The target is a DUF6894 domain-containing protein from Methylobacterium.

Target sequence: MPRFFIDTDDSAHVIIDEDGAEYRDLASAEDMAMRTLPEMAQSRHPARNWREISATVRDEAGVIRFRASLALTVERVRLDRNAPEKAAA

Starting nanobody, numbered sequentially: QVQLVESGGGLVQAGGTLKLSCAASGSISFGFEAAWYRQAPGKQRELVASIVGDDDIYYADSVKGRFTISKDNAENTLYLRMNSLKPEDTAVYYCKAKAYGGGGLRSYWGQGTQVTVSS

The two are predicted to dock like this:
Amino acid sequence: MPRFFIDTDDSAHVIIDEDGAEYRDLASAEDMAMRTLPEMAQSRHPARNWREISATVRDEAGVIRFRASLALTVERVRLDRNAPEKAAA
Amino acid sequence: QVQLVESGGGLVQAGGTLKLSCAASGSISFGFEAAWYRQAPGKQRELVASIVGDDDIYYADSVKGRFTISKDNAENTLYLRMNSLKPEDTAVYYCKAKAYGGGGLRSYWGQGTQVTVSS
């Protein structure tokens, strides 16, 4: 029963898994790491223009065995392409 | 502030049955990983059973076929039904959750409940 450690980084906080958990295999730990990413993405701050979040699986020797990440890139879409000149503008 | 609280431990004769419960409060849920661990005197803490998500269940070989892990998402409670108890099952049993909390995935542990199996 191998032990793995899942660290998370949401661009503002790095949380190191000090306890680890016993997984059936590496694939089970990879699946857990991937499942945390949507939850981390839902907690994003509205003011950020970009964000990268990641989850990293380490083994008992401290070796990184798997890393998954999501990157959100914000592009502000200008309305001037079709925008008329109006009094308020 | 205690966020995981175990109950249902006690003294039981060999061959007996116990049901442990773990109530989660606050923002903790059992949606990612929920587990029962145990620690006997002088031994390292060991995984007994776990649930990943809703359906991926693991049991240690020493308890397979005798113990059943389950959870109730509506009651936010984790369970361990222990049948055919043996003296070697004597330990403090700990509830664990891996859950999203402030900044990432965190581990939460209960304070433990004692299970003593007499021969």

Every structure and effect described here is computed, and none has been confirmed by experiment.

The first mutant is G103K/R106Y, in the binder's CDR3. G103 only grazes the target around H13 and I15, while R106 rests against I15. The pair is predicted to be harmless but no improvement, so the starting design remains the running best. K103 lies against target H13 and I15, Y106 keeps the I15 contact, and binder D56 gains a hydrogen bond to target S28, all without net benefit.

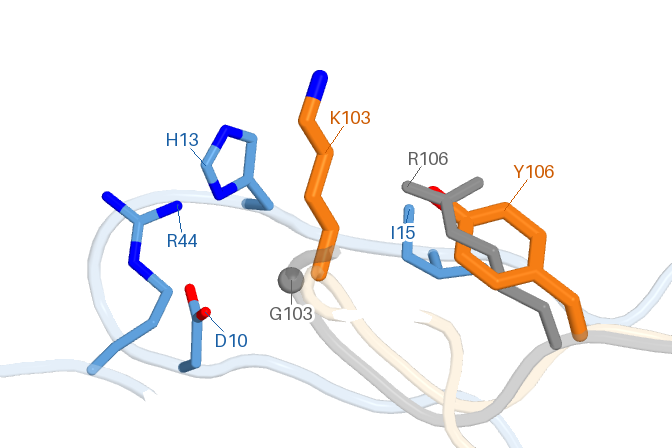
G103K/R106Y beside target D10, H13, I15 and R44, with old side chains in gray, new ones in orange and target residues in blue. The close-ups each come from a single predicted structure, whose polar contacts are dashed; a bond that most other predictions lack is treated as absent in the text.

R106L changes the arginine on target I15 by itself. This too is predicted to be harmless, and the running best stays. Leucine still meets I15, and the D56 bond to target S28 reappears. The spot probably needs some hydrocarbon surface more than a charge.

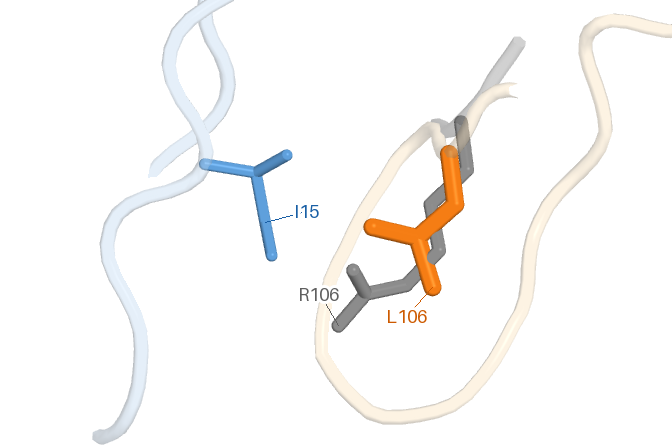
R106L next to target I15.

Y58E/S107A replaces a CDR2 tyrosine that leans on target M1 and a CDR3 serine that skims target D17 and D19. The prediction is that it is harmful, and it is dropped. E58 keeps M1 and forms a salt bridge with target R24, while A107 hardly reaches D19. The bridge may not repay the loss of the ring or the serine hydroxyl.

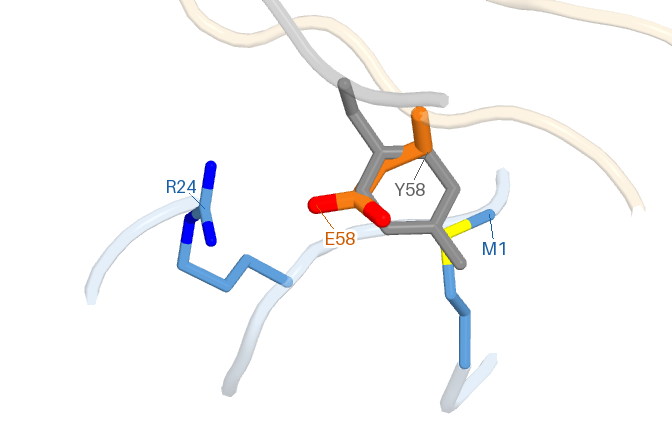
Y58E with target M1 and R24.

Next comes F32W/I57E. In CDR1, F32 sits on the target helix at M32, R35, T36 and E39, while I57 in CDR2 has no stable contact. The mutant is predicted to be helpful and becomes the running best. W32 meets the same residues, and E57 stays off the target. The larger ring plausibly covers the helix better, though neither mutation is tested alone.

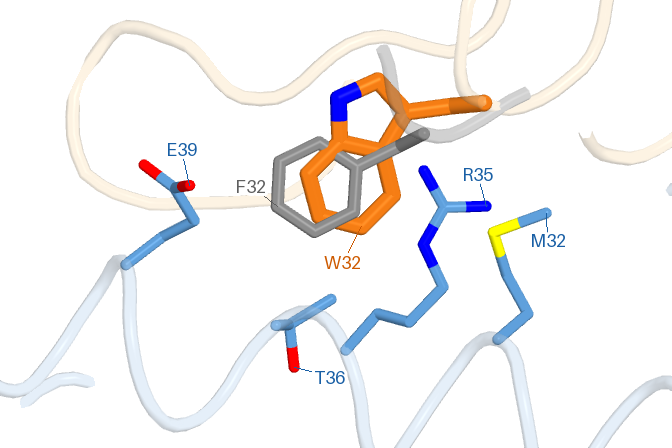
F32W against target M32, R35, T36 and E39.

G102F/G103F changes two CDR3 glycines. G102 has no lasting contact, and G103 brushes target T8, D10, H13 and I15. Together they are predicted to be very harmful and are discarded. No reliable binding pose emerges, perhaps because the loop needs glycine's flexibility or has no room for two rings.

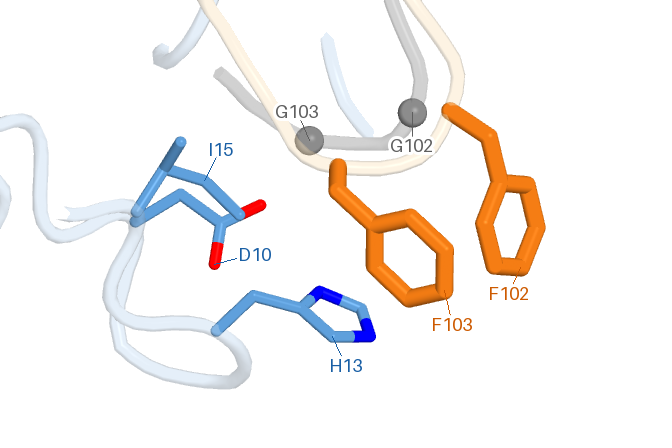
G102F/G103F laid onto the earlier design's pose, near target D10, H13 and I15.

In Y58H/G104A/L105F, the binder gives up the tyrosine on target M1, a glycine lightly touching T8 and I15, and a leucine that nestles against I6 and T36 while its backbone hydrogen-bonds to T8. This combination is also predicted to be very harmful and is not kept. The binder cannot be placed with confidence. Crowding around position 105 is one possibility, but the three mutations cannot be separated.

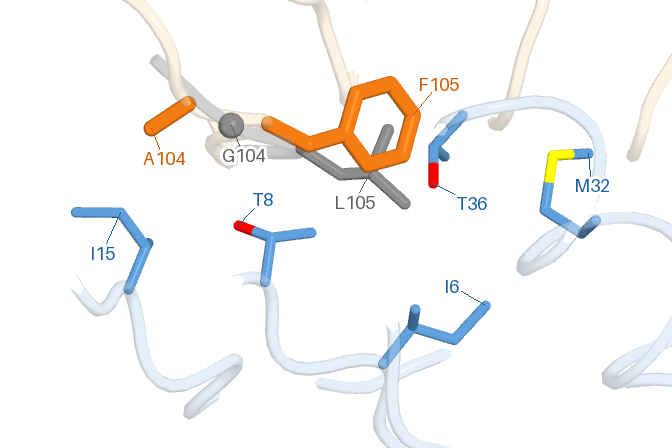
G104A/L105F with target I6, T8, I15, M32 and T36.

G104H alters only the glycine that grazes target T8 and I15. It is predicted to be harmful, leaving the running best unchanged. The histidine hydrogen-bonds to target T8 and D10 and presses against D9, H13 and I15 as well. However, binder L105 loses I6, T36 and its backbone bond to T8. The new contacts seem to displace more valuable ones next door.

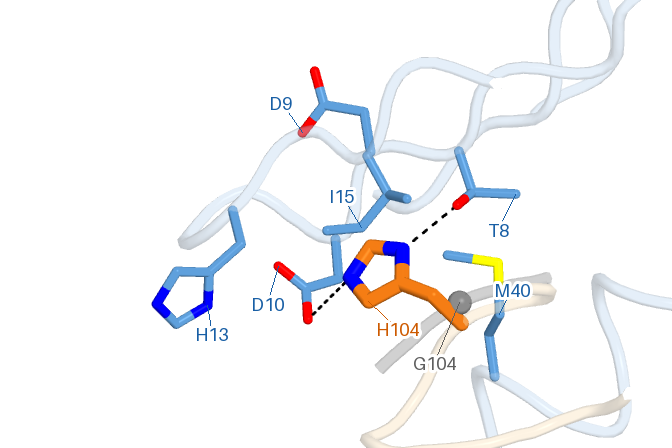
G104H among target T8, D9, D10, H13, I15 and M40.

L105D swaps out the leucine that touches target I6 and T36 and bonds to T8 through its backbone. On its own, this mutation is predicted to be very harmful, and it is rejected. There is no trustworthy pose to inspect, but a carboxylate would be costly to bury in a largely nonpolar site between the target's strand and helix.

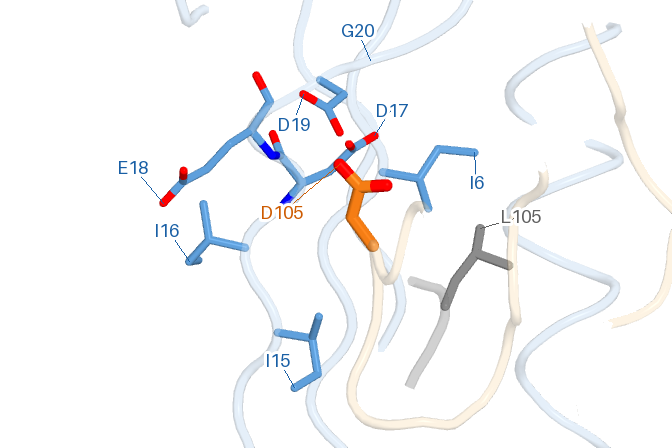
L105D laid onto the earlier design's pose, with target I6 and the stretch from I15 to G20.

Y58D/K96E/G102L replaces the tyrosine on target M1, the contact-free G102, and a CDR3 lysine that lies along target D19 and hydrogen-bonds to the G20 backbone. The set is predicted to be very harmful and goes no further. Again the pose is uncertain. K96E is a reasonable suspect, since it removes a hydrogen-bond donor and brings negative charge to an acidic loop, but the others may contribute.

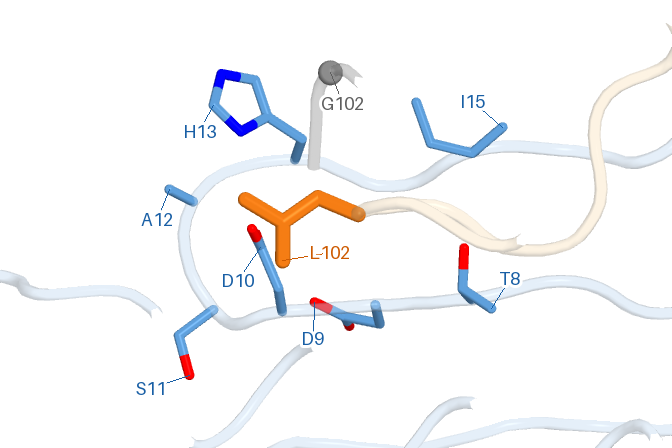
G102L laid onto the earlier design's pose, near target T8 through H13 and I15.

W32I exchanges the tryptophan spanning target M32, R35, T36 and E39 for a smaller, branched residue. The swap is predicted to be harmful, so tryptophan stays. Isoleucine reaches only M32. Binder G31 also loses its backbone hydrogen bond to target R35, and binder D56 comes away from target R24. Hydrophobicity alone appears insufficient here, and a broad ring probably helps seat the neighboring residues too.

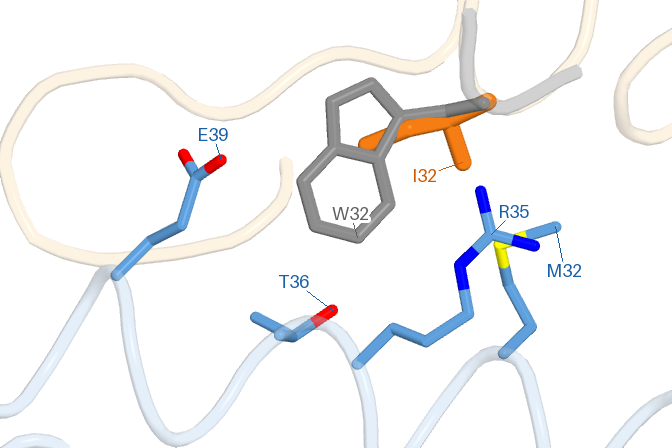
W32I facing target M32, R35, T36 and E39.

I28V/S29T/G53E changes two CDR1 residues and a CDR2 glycine, none in steady contact with the target. This mutant is predicted to be helpful and takes over as the running best. V28 and T29 still make no stable contact, but E53 lies against target M32 and forms a salt bridge with R35. Binder L105 now reaches target M32 too. Glutamate is the likeliest contributor, pairing a well-placed charge with some packing, though it is not tested alone.

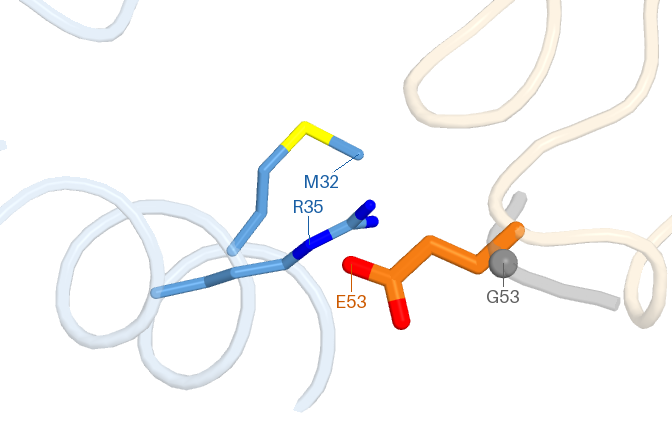
G53E with target M32 and R35.

S107K replaces a serine that, in the running best, hydrogen-bonds to target D19. It is predicted to be very harmful and is set aside. With no dependable pose, the cause is unclear. Lysine might seem a natural partner for an acidic loop, but it may be too long for this position.

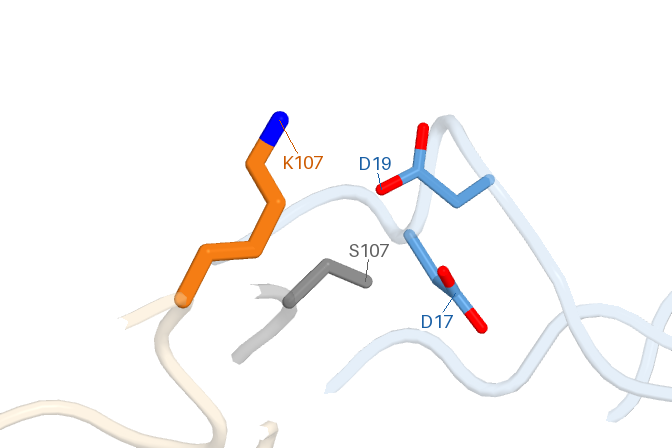
S107K near target D17 and D19.

Y58K/Y100V removes two binder tyrosines: Y58, now on target M1 and E22, and Y100 in CDR3, on target E39 and M40. The prediction for the pair is harmful, and both tyrosines stay. K58 keeps its neighbors and adds a salt bridge to E22, and V100 touches T36, E39 and M40, but binder L105 loses target M32. That loss, or the smaller surface of the new side chains, may outweigh the bridge.

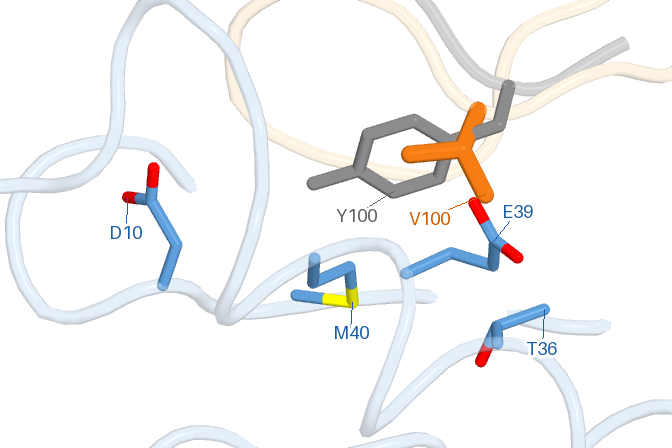
Y100V with target D10, T36, E39 and M40.

E33L changes a CDR1 glutamate that rests on target A21. It is predicted to be helpful and gives a new running best. Leucine contacts both A21 and Y23, and framework Y37 now touches and hydrogen-bonds to target E22. In exchange, binder V52 loses target Y23 and binder W109 no longer packs against target D19. A nonpolar residue likely suits A21 and Y23 better, and it removes a negative charge from beside an acidic loop.

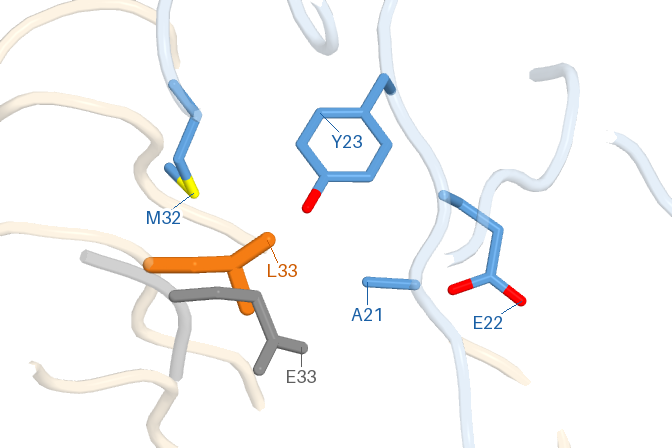
E33L beside target A21, E22, Y23 and M32.

Y58R/S107T changes the tyrosine on target M1 and the serine, which now barely reaches target D17 and D19. The pair is predicted to be harmless, without a gain that would replace the running best. R58 contacts M1 and R24, bringing like charges close, while T107 settles against D19. The effects may offset each other, or both may be small.

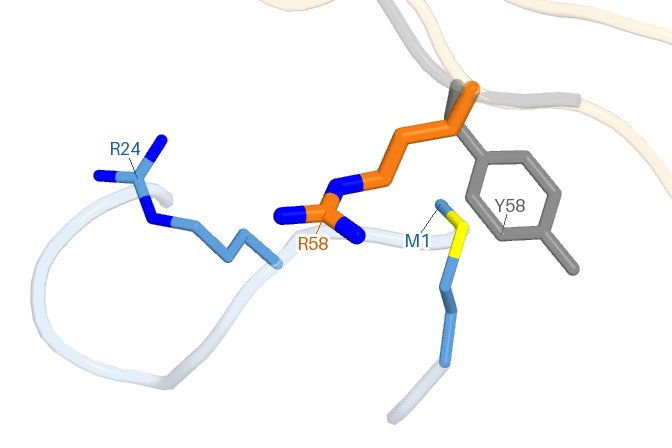
Y58R with target M1 and R24.

W32F/E53G/L105E restores two starting residues and changes the CDR3 leucine. Beforehand, W32 covers the target helix, E53 touches M32 and pairs with R35, and L105 contacts I6, M32 and T36. The mutant is predicted to be very harmful and is not adopted. F32 retains only M32 and E39, G53 scarcely touches the helix, and E105 keeps just the backbone bond to T8. Contact around the helix thins at all three positions, so the damage is probably shared.

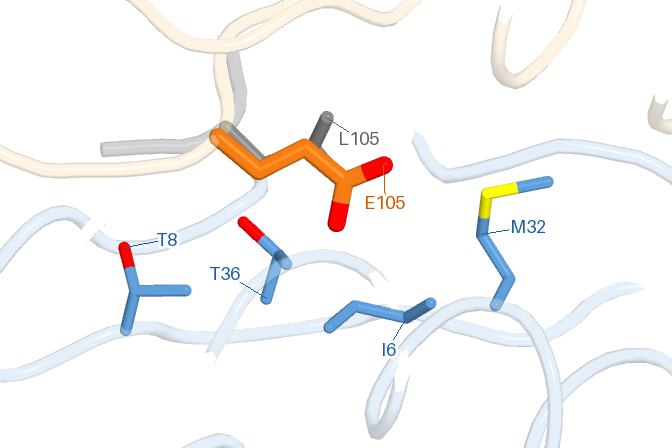
L105E with target I6, T8, M32 and T36.

The best design overall is the running best reached with E33L, carrying I28V/S29T/F32W/E33L/G53E/I57E. It is predicted to be a large improvement on the start, with a confidently modelled interface.

Final sequence: QVQLVESGGGLVQAGGTLKLSCAASGSVTFGWLAAWYRQAPGKQRELVASIVEDDDEYYADSVKGRFTISKDNAENTLYLRMNSLKPEDTAVYYCKAKAYGGGGLRSYWGQGTQVTVSS

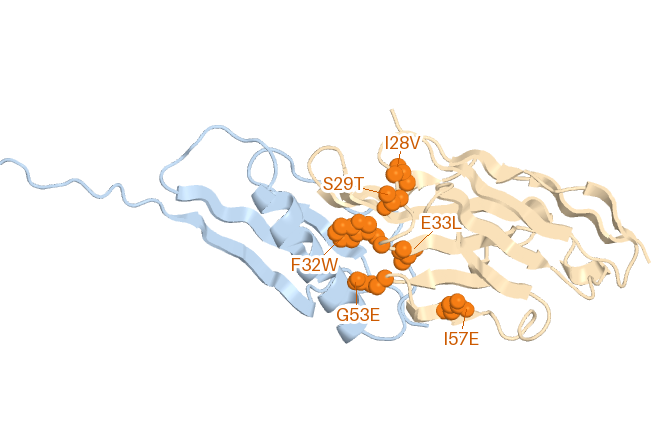
The whole final complex, with the target in pale blue, the binder in pale orange and side chains that differ from the start as orange spheres.

The predictions favor a binder that covers the target helix from M32 to M40 while holding the neighboring strand and acidic loop. On the helix, that means a broad aromatic at binder position 32, a glutamate at 53 to meet target R35, and Y100 retained over E39 and M40. Leucine at 105 fits among target I6, M32 and T36, with its backbone bonded to T8.

Along the loop, the favored design puts a nonpolar residue at 33 against target A21 and Y23. It keeps polar partners nearby: binder K98 for target D17, W109 for D19, K96 for the G20 backbone, Y37 for E22 and D56 for R24. Position 106 is forgiving, with arginine, leucine and tyrosine all able to rest on target I15. No mutant replacing Y58 improves on tyrosine.

The predictions argue against an acid at 105, a smaller aliphatic residue at 32, lysine at 107, and bulk at 104 or at 102 and 103 together. They also give little reward for an extra salt bridge or hydrogen bond when existing packing is given up along with it.